Interviewer: The target is a serine protease from Roseobacteraceae, possibly a single domain of it.

Target sequence: MLFLLAWTLAVPAQGRVVTVEEGSGAGLLVHQGGNCYVILPTHLHRRSMDGIRLGSESAGGPIGTARIVHVAPDASDISLGVVRGGLEAACGDVWSGLPRALGDQIRPGTELMLRRPRQRVFEGRRLVVHSSGPDLVRLMPAAGERADLFGGTSGAVAFFGPTPVAMILQADGAAEALAIRMDTLRALVRQVLGEGTTTGLGDTGSTTARVAVPPPGDAVSLPPGDPLEAVQWSAHPVDGAVDPVAMLEGDGAWVFHLGEAPVHLTLRLSETDRLSRIRLRSAPGTGAAVPRRIGIVTDSSTDPARPRPSQIPAPEMTPDGEFELRLGERFAHTVTITIESSWGGGSPVRLDEVSID

Starting minibinder: MEFNSSKDLFLLLESILDDVDDTGEAVSRTVDMTIDDFAIFHSVFYNKAAPLYNAQKRIEWHPDDEDRVTLFVTVEPRQ

The two are predicted to dock like this:
Amino acid sequence: MLFLLAWTLAVPAQGRVVTVEEGSGAGLLVHQGGNCYVILPTHLHRRSMDGIRLGSESAGGPIGTARIVHVAPDASDISLGVVRGGLEAACGDVWSGLPRALGDQIRPGTELMLRRPRQRVFEGRRLVVHSSGPDLVRLMPAAGERADLFGGTSGAVAFFGPTPVAMILQADGAAEALAIRMDTLRALVRQVLGEGTTTGLGDTGSTTARVAVPPPGDAVSLPPGDPLEAVQWSAHPVDGAVDPVAMLEGDGAWVFHLGEAPVHLTLRLSETDRLSRIRLRSAPGTGAAVPRRIGIVTDSSTDPARPRPSQIPAPEMTPDGEFELRLGERFAHTVTITIESSWGGGSPVRLDEVSID
Amino acid sequence: MEFNSSKDLFLLLESILDDVDDTGEAVSRTVDMTIDDFAIFHSVFYNKAAPLYNAQKRIEWHPDDEDRVTLFVTVEPRQ
């Protein structure tokens, strides 16, 4: 009675995985909200936002193109594109099969089946979970498999039975791959695609303010015509250092004590405007510490009774004092920069440059 | 509708959110735009509406113009 072929069961493989750019990598199709989307690693399209070529899992199947509509701003290496062409009709409802939470399916030692393009056709490879983190997993070839995790492996999906559980982001030395967990990826995509019913909250990229405590401190109004309307900070400069206004003008470093409480710097723009990049710099080797953990919160509202904050995931500043955060289509009236820690845990801490564009 | 910059798409979204905040009820909009404008709107929507509201969007391709879509967007307060 149950003599159905494995690939004819309740979760068909058709319309799930696609080749990207004739097998340079792979992607996952998701039908959501009446549209077909492809999820793929950002490095597969880099600066190309249009005309991303997609091919079916099987030779001679439908094809399509993608227009990138979202590039995750954090270290996730995840992009989302809207799909057009023959693949729209073949875009199955994979969304209901994406796991909301993974457990035993992705523990160390679990065997998975990787579906990846090779020479523009898909093949299966057995993998085993080497280690599992909260968002990422390391996978390695199972016993008896070749150590050949190269080339078109990026974007390939690893399955536990019929369930997609991880997407490959990069292969380390052919014998290991770093992958994003599918429950993490699902949460990212859900935030981007939106749904009529929100059942899970507080995922990566949530705008629930984690450091939304208004900072006490000084505020300085700037003259009309300046791009900034006001500057506010929560820590006085140490003796001989300049305040943040002078620092912003290039007239010295803001040097301040960092205790248990984070230190805030808030820039208020003359009008709500688009931000594409935030850069910070701190000179090392001066006797003052370099900041380490940086918090970034933007708010697009000019009405204090109607805040619309957005917490932006940010990298640590490097030990040599470099920080750059590229932003997509972000609009802000205020930008709050929070110094949460320093390299070596030292104080005082210095900030030499802040630029916003 | 005519959009000359990403700020115009941000202001479109802001007008929807303002209506939601003012009424406390679901607001729906249907807007004709290019696929390029939709890509920008998608980013603005993700960065602002999706984190703070119950919001959803979809498009329909124009049958005679491969570069244009009709956007359907609905936003309501988070319950």

Designer: All structures and binding effects here are computed predictions; none is measured.

Interviewer: The first round mutates the binder's Q to N at position 56, in strand 2. What happens?

Designer: It ranks better and becomes the working design. Q56 only grazes the target's G194, E195 and G196, while the shorter N56 brushes G33. Such faint contacts don't explain the gain.

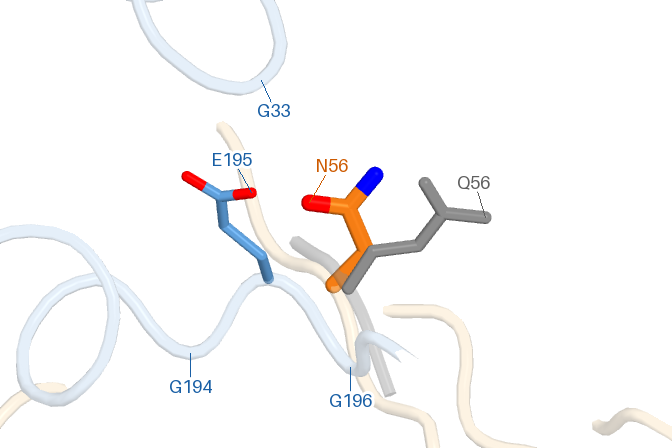
Q to N at position 56 by target G33 and G194–G196, with the old side chain gray, the new orange and target residues blue. Only one of the repeated predictions is pictured each time, with dashes for its possible hydrogen bonds; a bond that most other predictions lack is treated as absent in the text.

Interviewer: And next door, K to F at position 57?

Designer: This is predicted to bind better, so it is carried forward. K57 skims the target's G33 and L193. F57 rests against L193 and makes a backbone hydrogen bond to N35. The binder's A55 also gains a backbone bond with G194, though D21 and K48 each lose a contact. The strand probably sits more snugly.

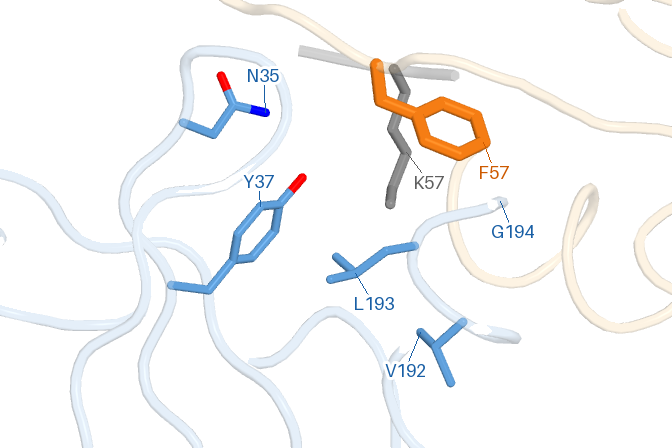
K to F at position 57, with target N35, Y37 and V192–G194.

Interviewer: What about V to A at position 44, in helix 2?

Designer: It ranks far worse. V44 lightly touches the target's E329 and F331, and alanine keeps only the touch on E329. That seems too little for such a drop; valine may also support the binder's own fold.

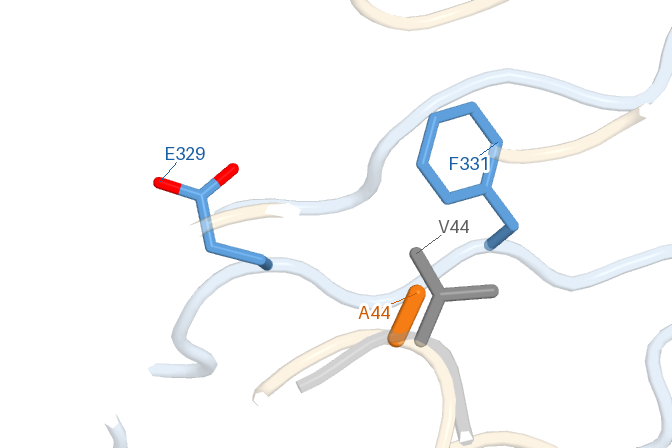
V to A at position 44, with target E329 and F331.

Interviewer: In the same helix, F to R at position 38?

Designer: The mutation is expected to reduce affinity sharply. F38 lies against the target's V69, whereas with arginine the binder has no reliable placement. A charged group probably suits this nonpolar spot poorly.

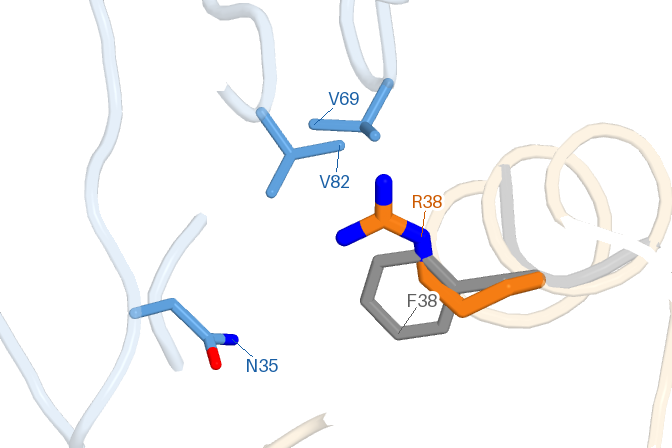
F to R at position 38, laid onto the earlier design's pose, with target N35, V69 and V82.

Interviewer: How does Y to Q at position 46 fare, also in helix 2?

Designer: It ranks far worse. Y46 nestles against the target's H70, Q191 and V192. Glutamine loses Q191, and a new contact between the binder's I59 and the target's V82 doesn't compensate. The broad ring likely fills this site more fully.

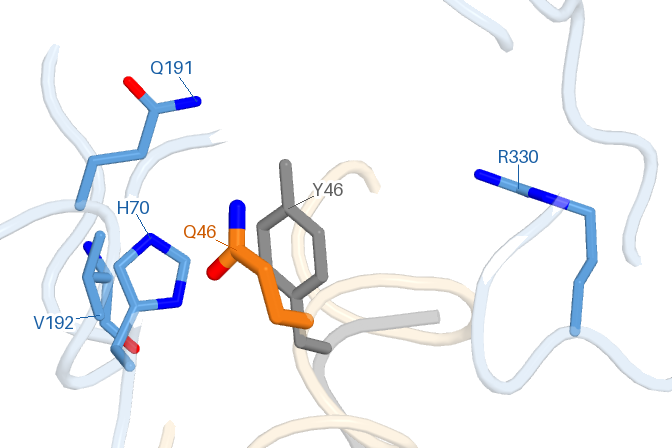
Y to Q at position 46, with target H70, Q191, V192 and R330.

Interviewer: Back in strand 2, A to G at position 55?

Designer: The variant is predicted to bind far worse. A55 forms a backbone hydrogen bond with the target's G194; with glycine, the binding arrangement becomes uncertain. Glycine could make the same bond, so its flexibility may be what unsettles the strand.

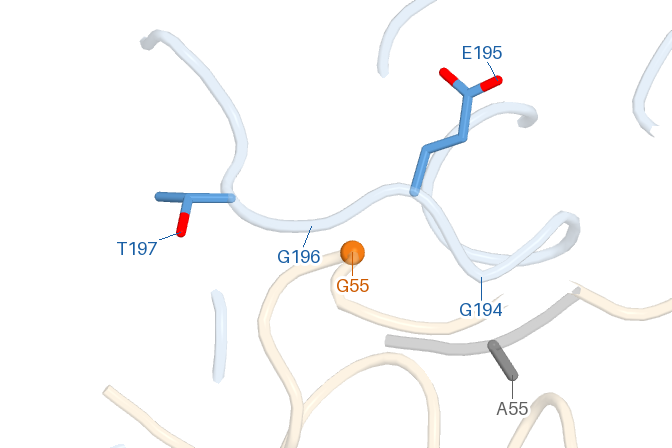
A to G at position 55, laid onto the earlier design's pose, with target G194–T197.

Interviewer: Over in helix 1, F to S at position 10?

Designer: That ranks worse. F10 covers the target's T272, S300 and F331, while serine scarcely reaches F331. The binder's K48 also loses its hydrogen bond to S300. A small polar group apparently cannot replace the ring's packing surface.

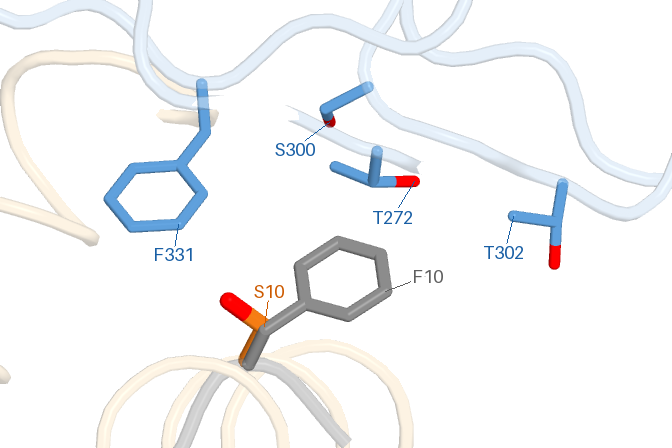
F to S at position 10, with target T272, S300, T302 and F331.

Interviewer: What comes of R to N at position 58, in strand 2?

Designer: A large reduction in affinity is expected. R58 leans on the target's G34, and asparagine moves to G33. The binder's S6 gains a hydrogen bond to E329, but F38 loses its contact with V69, which may matter more.

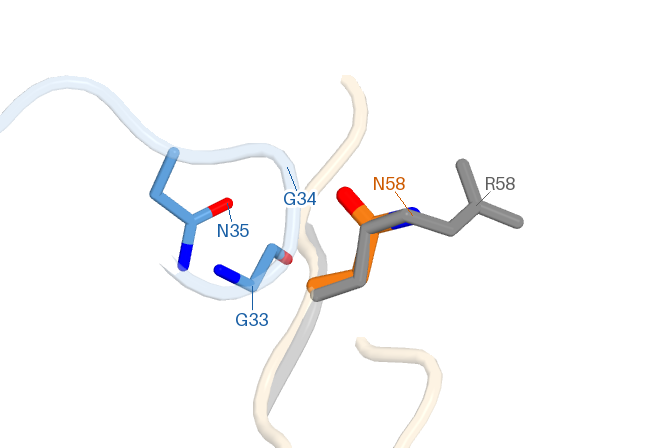
R to N at position 58, with target G33, G34 and N35.

Interviewer: And E to R at position 14, in helix 1?

Designer: It ranks far worse. E14 sits at the fringe of the target's S301 and R308, while R14 finds no stable partner. The binder shifts, and its D18 stops pressing against R306. Reversing the charge near these target arginines plausibly causes repulsion.

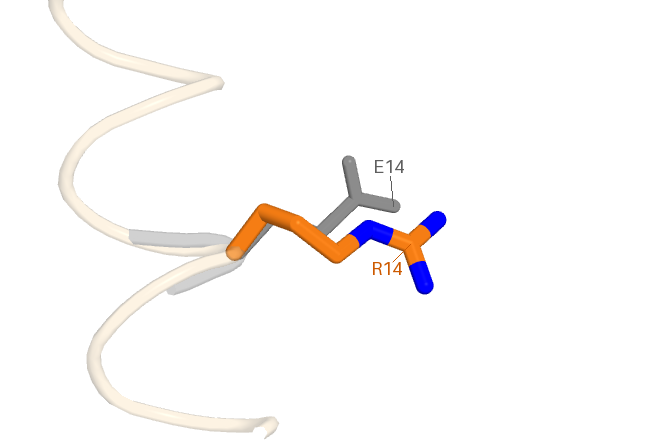
E to R at position 14, with the old binder laid onto the new pose and no target residue close enough to draw.

Interviewer: What does K to N at position 48, in helix 2, do?

Designer: It is expected to enhance affinity, and joins the working design. K48 hydrogen-bonds to the target's S300 but puts a positive charge near R308. Neutral N48 instead bonds to the backbone of E329 and F331 and lies against F331. The binder's S6, I40 and V44 gain contacts with E329, although N47 loses its bond to that residue's backbone. Both relief of repulsion and the new bonds may contribute.

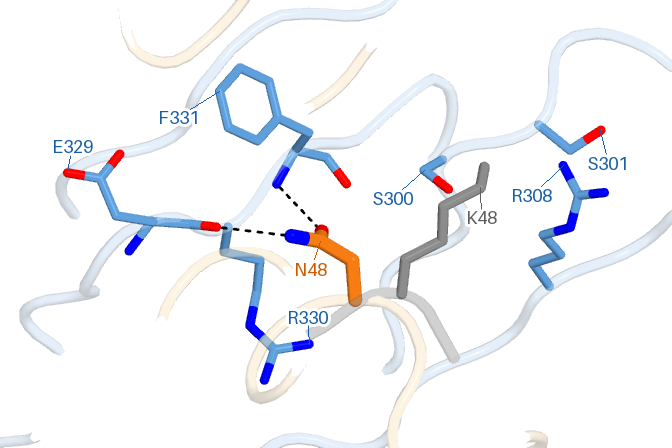
K to N at position 48, with target S300, S301, R308 and E329–F331.

Interviewer: Next, E to M at position 66, in a loop?

Designer: It ranks about the same and isn't kept. Either residue uses its backbone to hydrogen-bond to the target's R84, so the side chain seems to matter little.

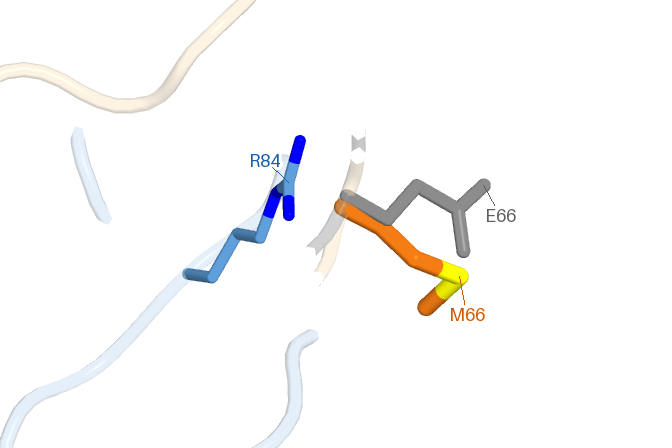
E to M at position 66, with target R84.

Interviewer: What about N to Q at position 56, restoring the original residue?

Designer: Predicted binding is essentially unchanged, and N56 stays. By now N56 touches the target's G33 and hydrogen-bonds to its backbone, while glutamine merely brushes E195. Elsewhere, the binder's R78 gains a bond to P307's backbone, and P51 loses contact with S310. Asparagine's earlier advantage seems to depend on the surrounding sequence.

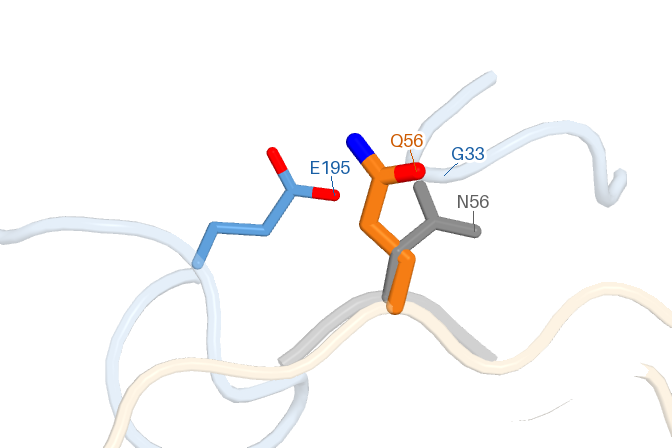
N to Q at position 56, with target G33 and E195.

Interviewer: And F to Q at position 57?

Designer: The two rank about level, so F57 remains. Glutamine gives up the contact with the target's L193 but keeps the backbone bond to N35. The ring therefore looks dispensable here; the earlier gain may owe more to that bond or to removing lysine.

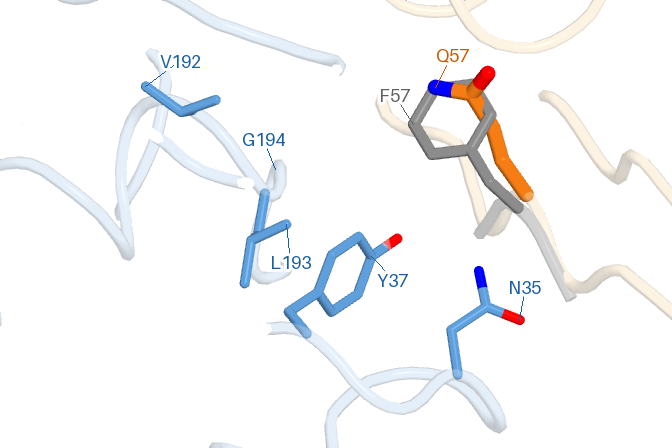
F to Q at position 57, with target N35, Y37 and V192–G194.

Interviewer: How about R to S at position 58?

Designer: This is predicted to bind worse. Serine trades arginine's contact with the target's G34 for a hydrogen bond to G33's backbone. The binder's H42 gains contact with Y37, but N56 loses its packing against G33, and F38 again leaves V69. Both replacements at 58 cost that last contact, suggesting arginine helps seat the binder.

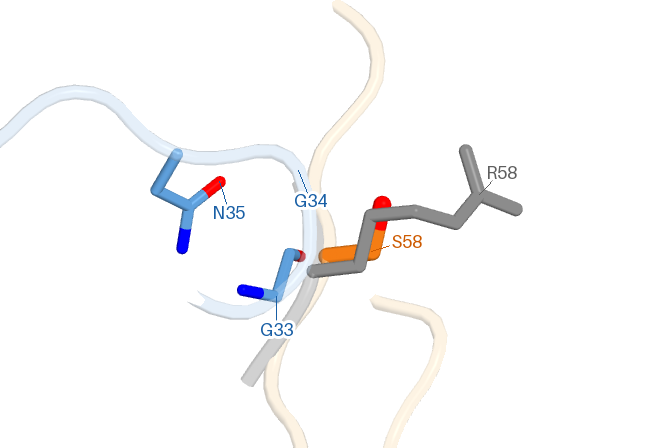
R to S at position 58, with target G33, G34 and N35.

Interviewer: In helix 2, N to A at position 47?

Designer: No real change in affinity is expected, so N47 stays. Alanine loses contact with the target's E329, yet still meets R330 and keeps the backbone hydrogen bonds to S310 and R330.

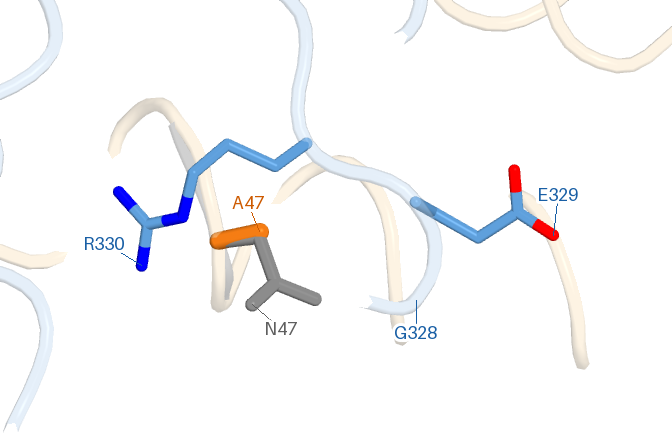
N to A at position 47, with target G328, E329 and R330.

Interviewer: And N to S at position 47?

Designer: It also ranks about the same and isn't adopted. Serine keeps and loses the same contacts as alanine, suggesting the backbone does most of the work here.

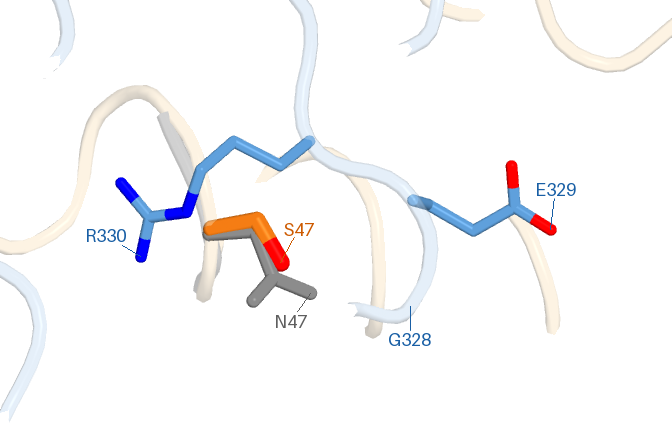
N to S at position 47, with target G328, E329 and R330.

Interviewer: Which design comes out best overall?

Designer: The one with three mutations: Q to N at position 56, K to F at position 57 and K to N at position 48. It ranks far better than the start, with a confidently predicted interface.

Final sequence: MEFNSSKDLFLLLESILDDVDDTGEAVSRTVDMTIDDFAIFHSVFYNNAAPLYNANFRIEWHPDDEDRVTLFVTVEPRQ

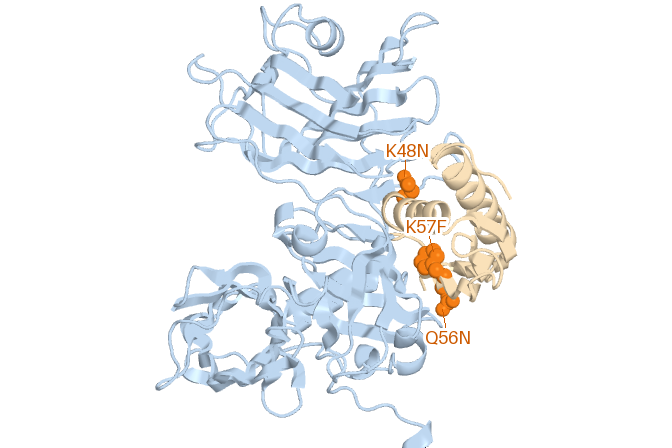
The whole final complex, with the target pale blue, the binder pale orange and side chains that differ from the start as orange spheres.

Interviewer: What does this target want from a binder?

Designer: The predictions favor aromatic side chains at three binder positions: F10 against the target's T272, S300 and F331, F38 against V69 and V82, and Y46 against H70, Q191 and V192. They favor keeping V44 and R58, and a neutral hydrogen-bonding residue at 48 for the backbone of E329 and F331.

Near the target's R306 and R308, negative charge appears welcome. The binder's D18, D21 and D22 form salt bridges there, though no round tests them. Positions 47, 55, 57 and 66 make backbone hydrogen bonds, and all but 55 tolerate at least one other side chain.

The predictions argue against positive charge at 14 or 48, glycine at 55, smaller residues at 44 or 58, and replacing the rings at 10, 38 and 46 with polar side chains.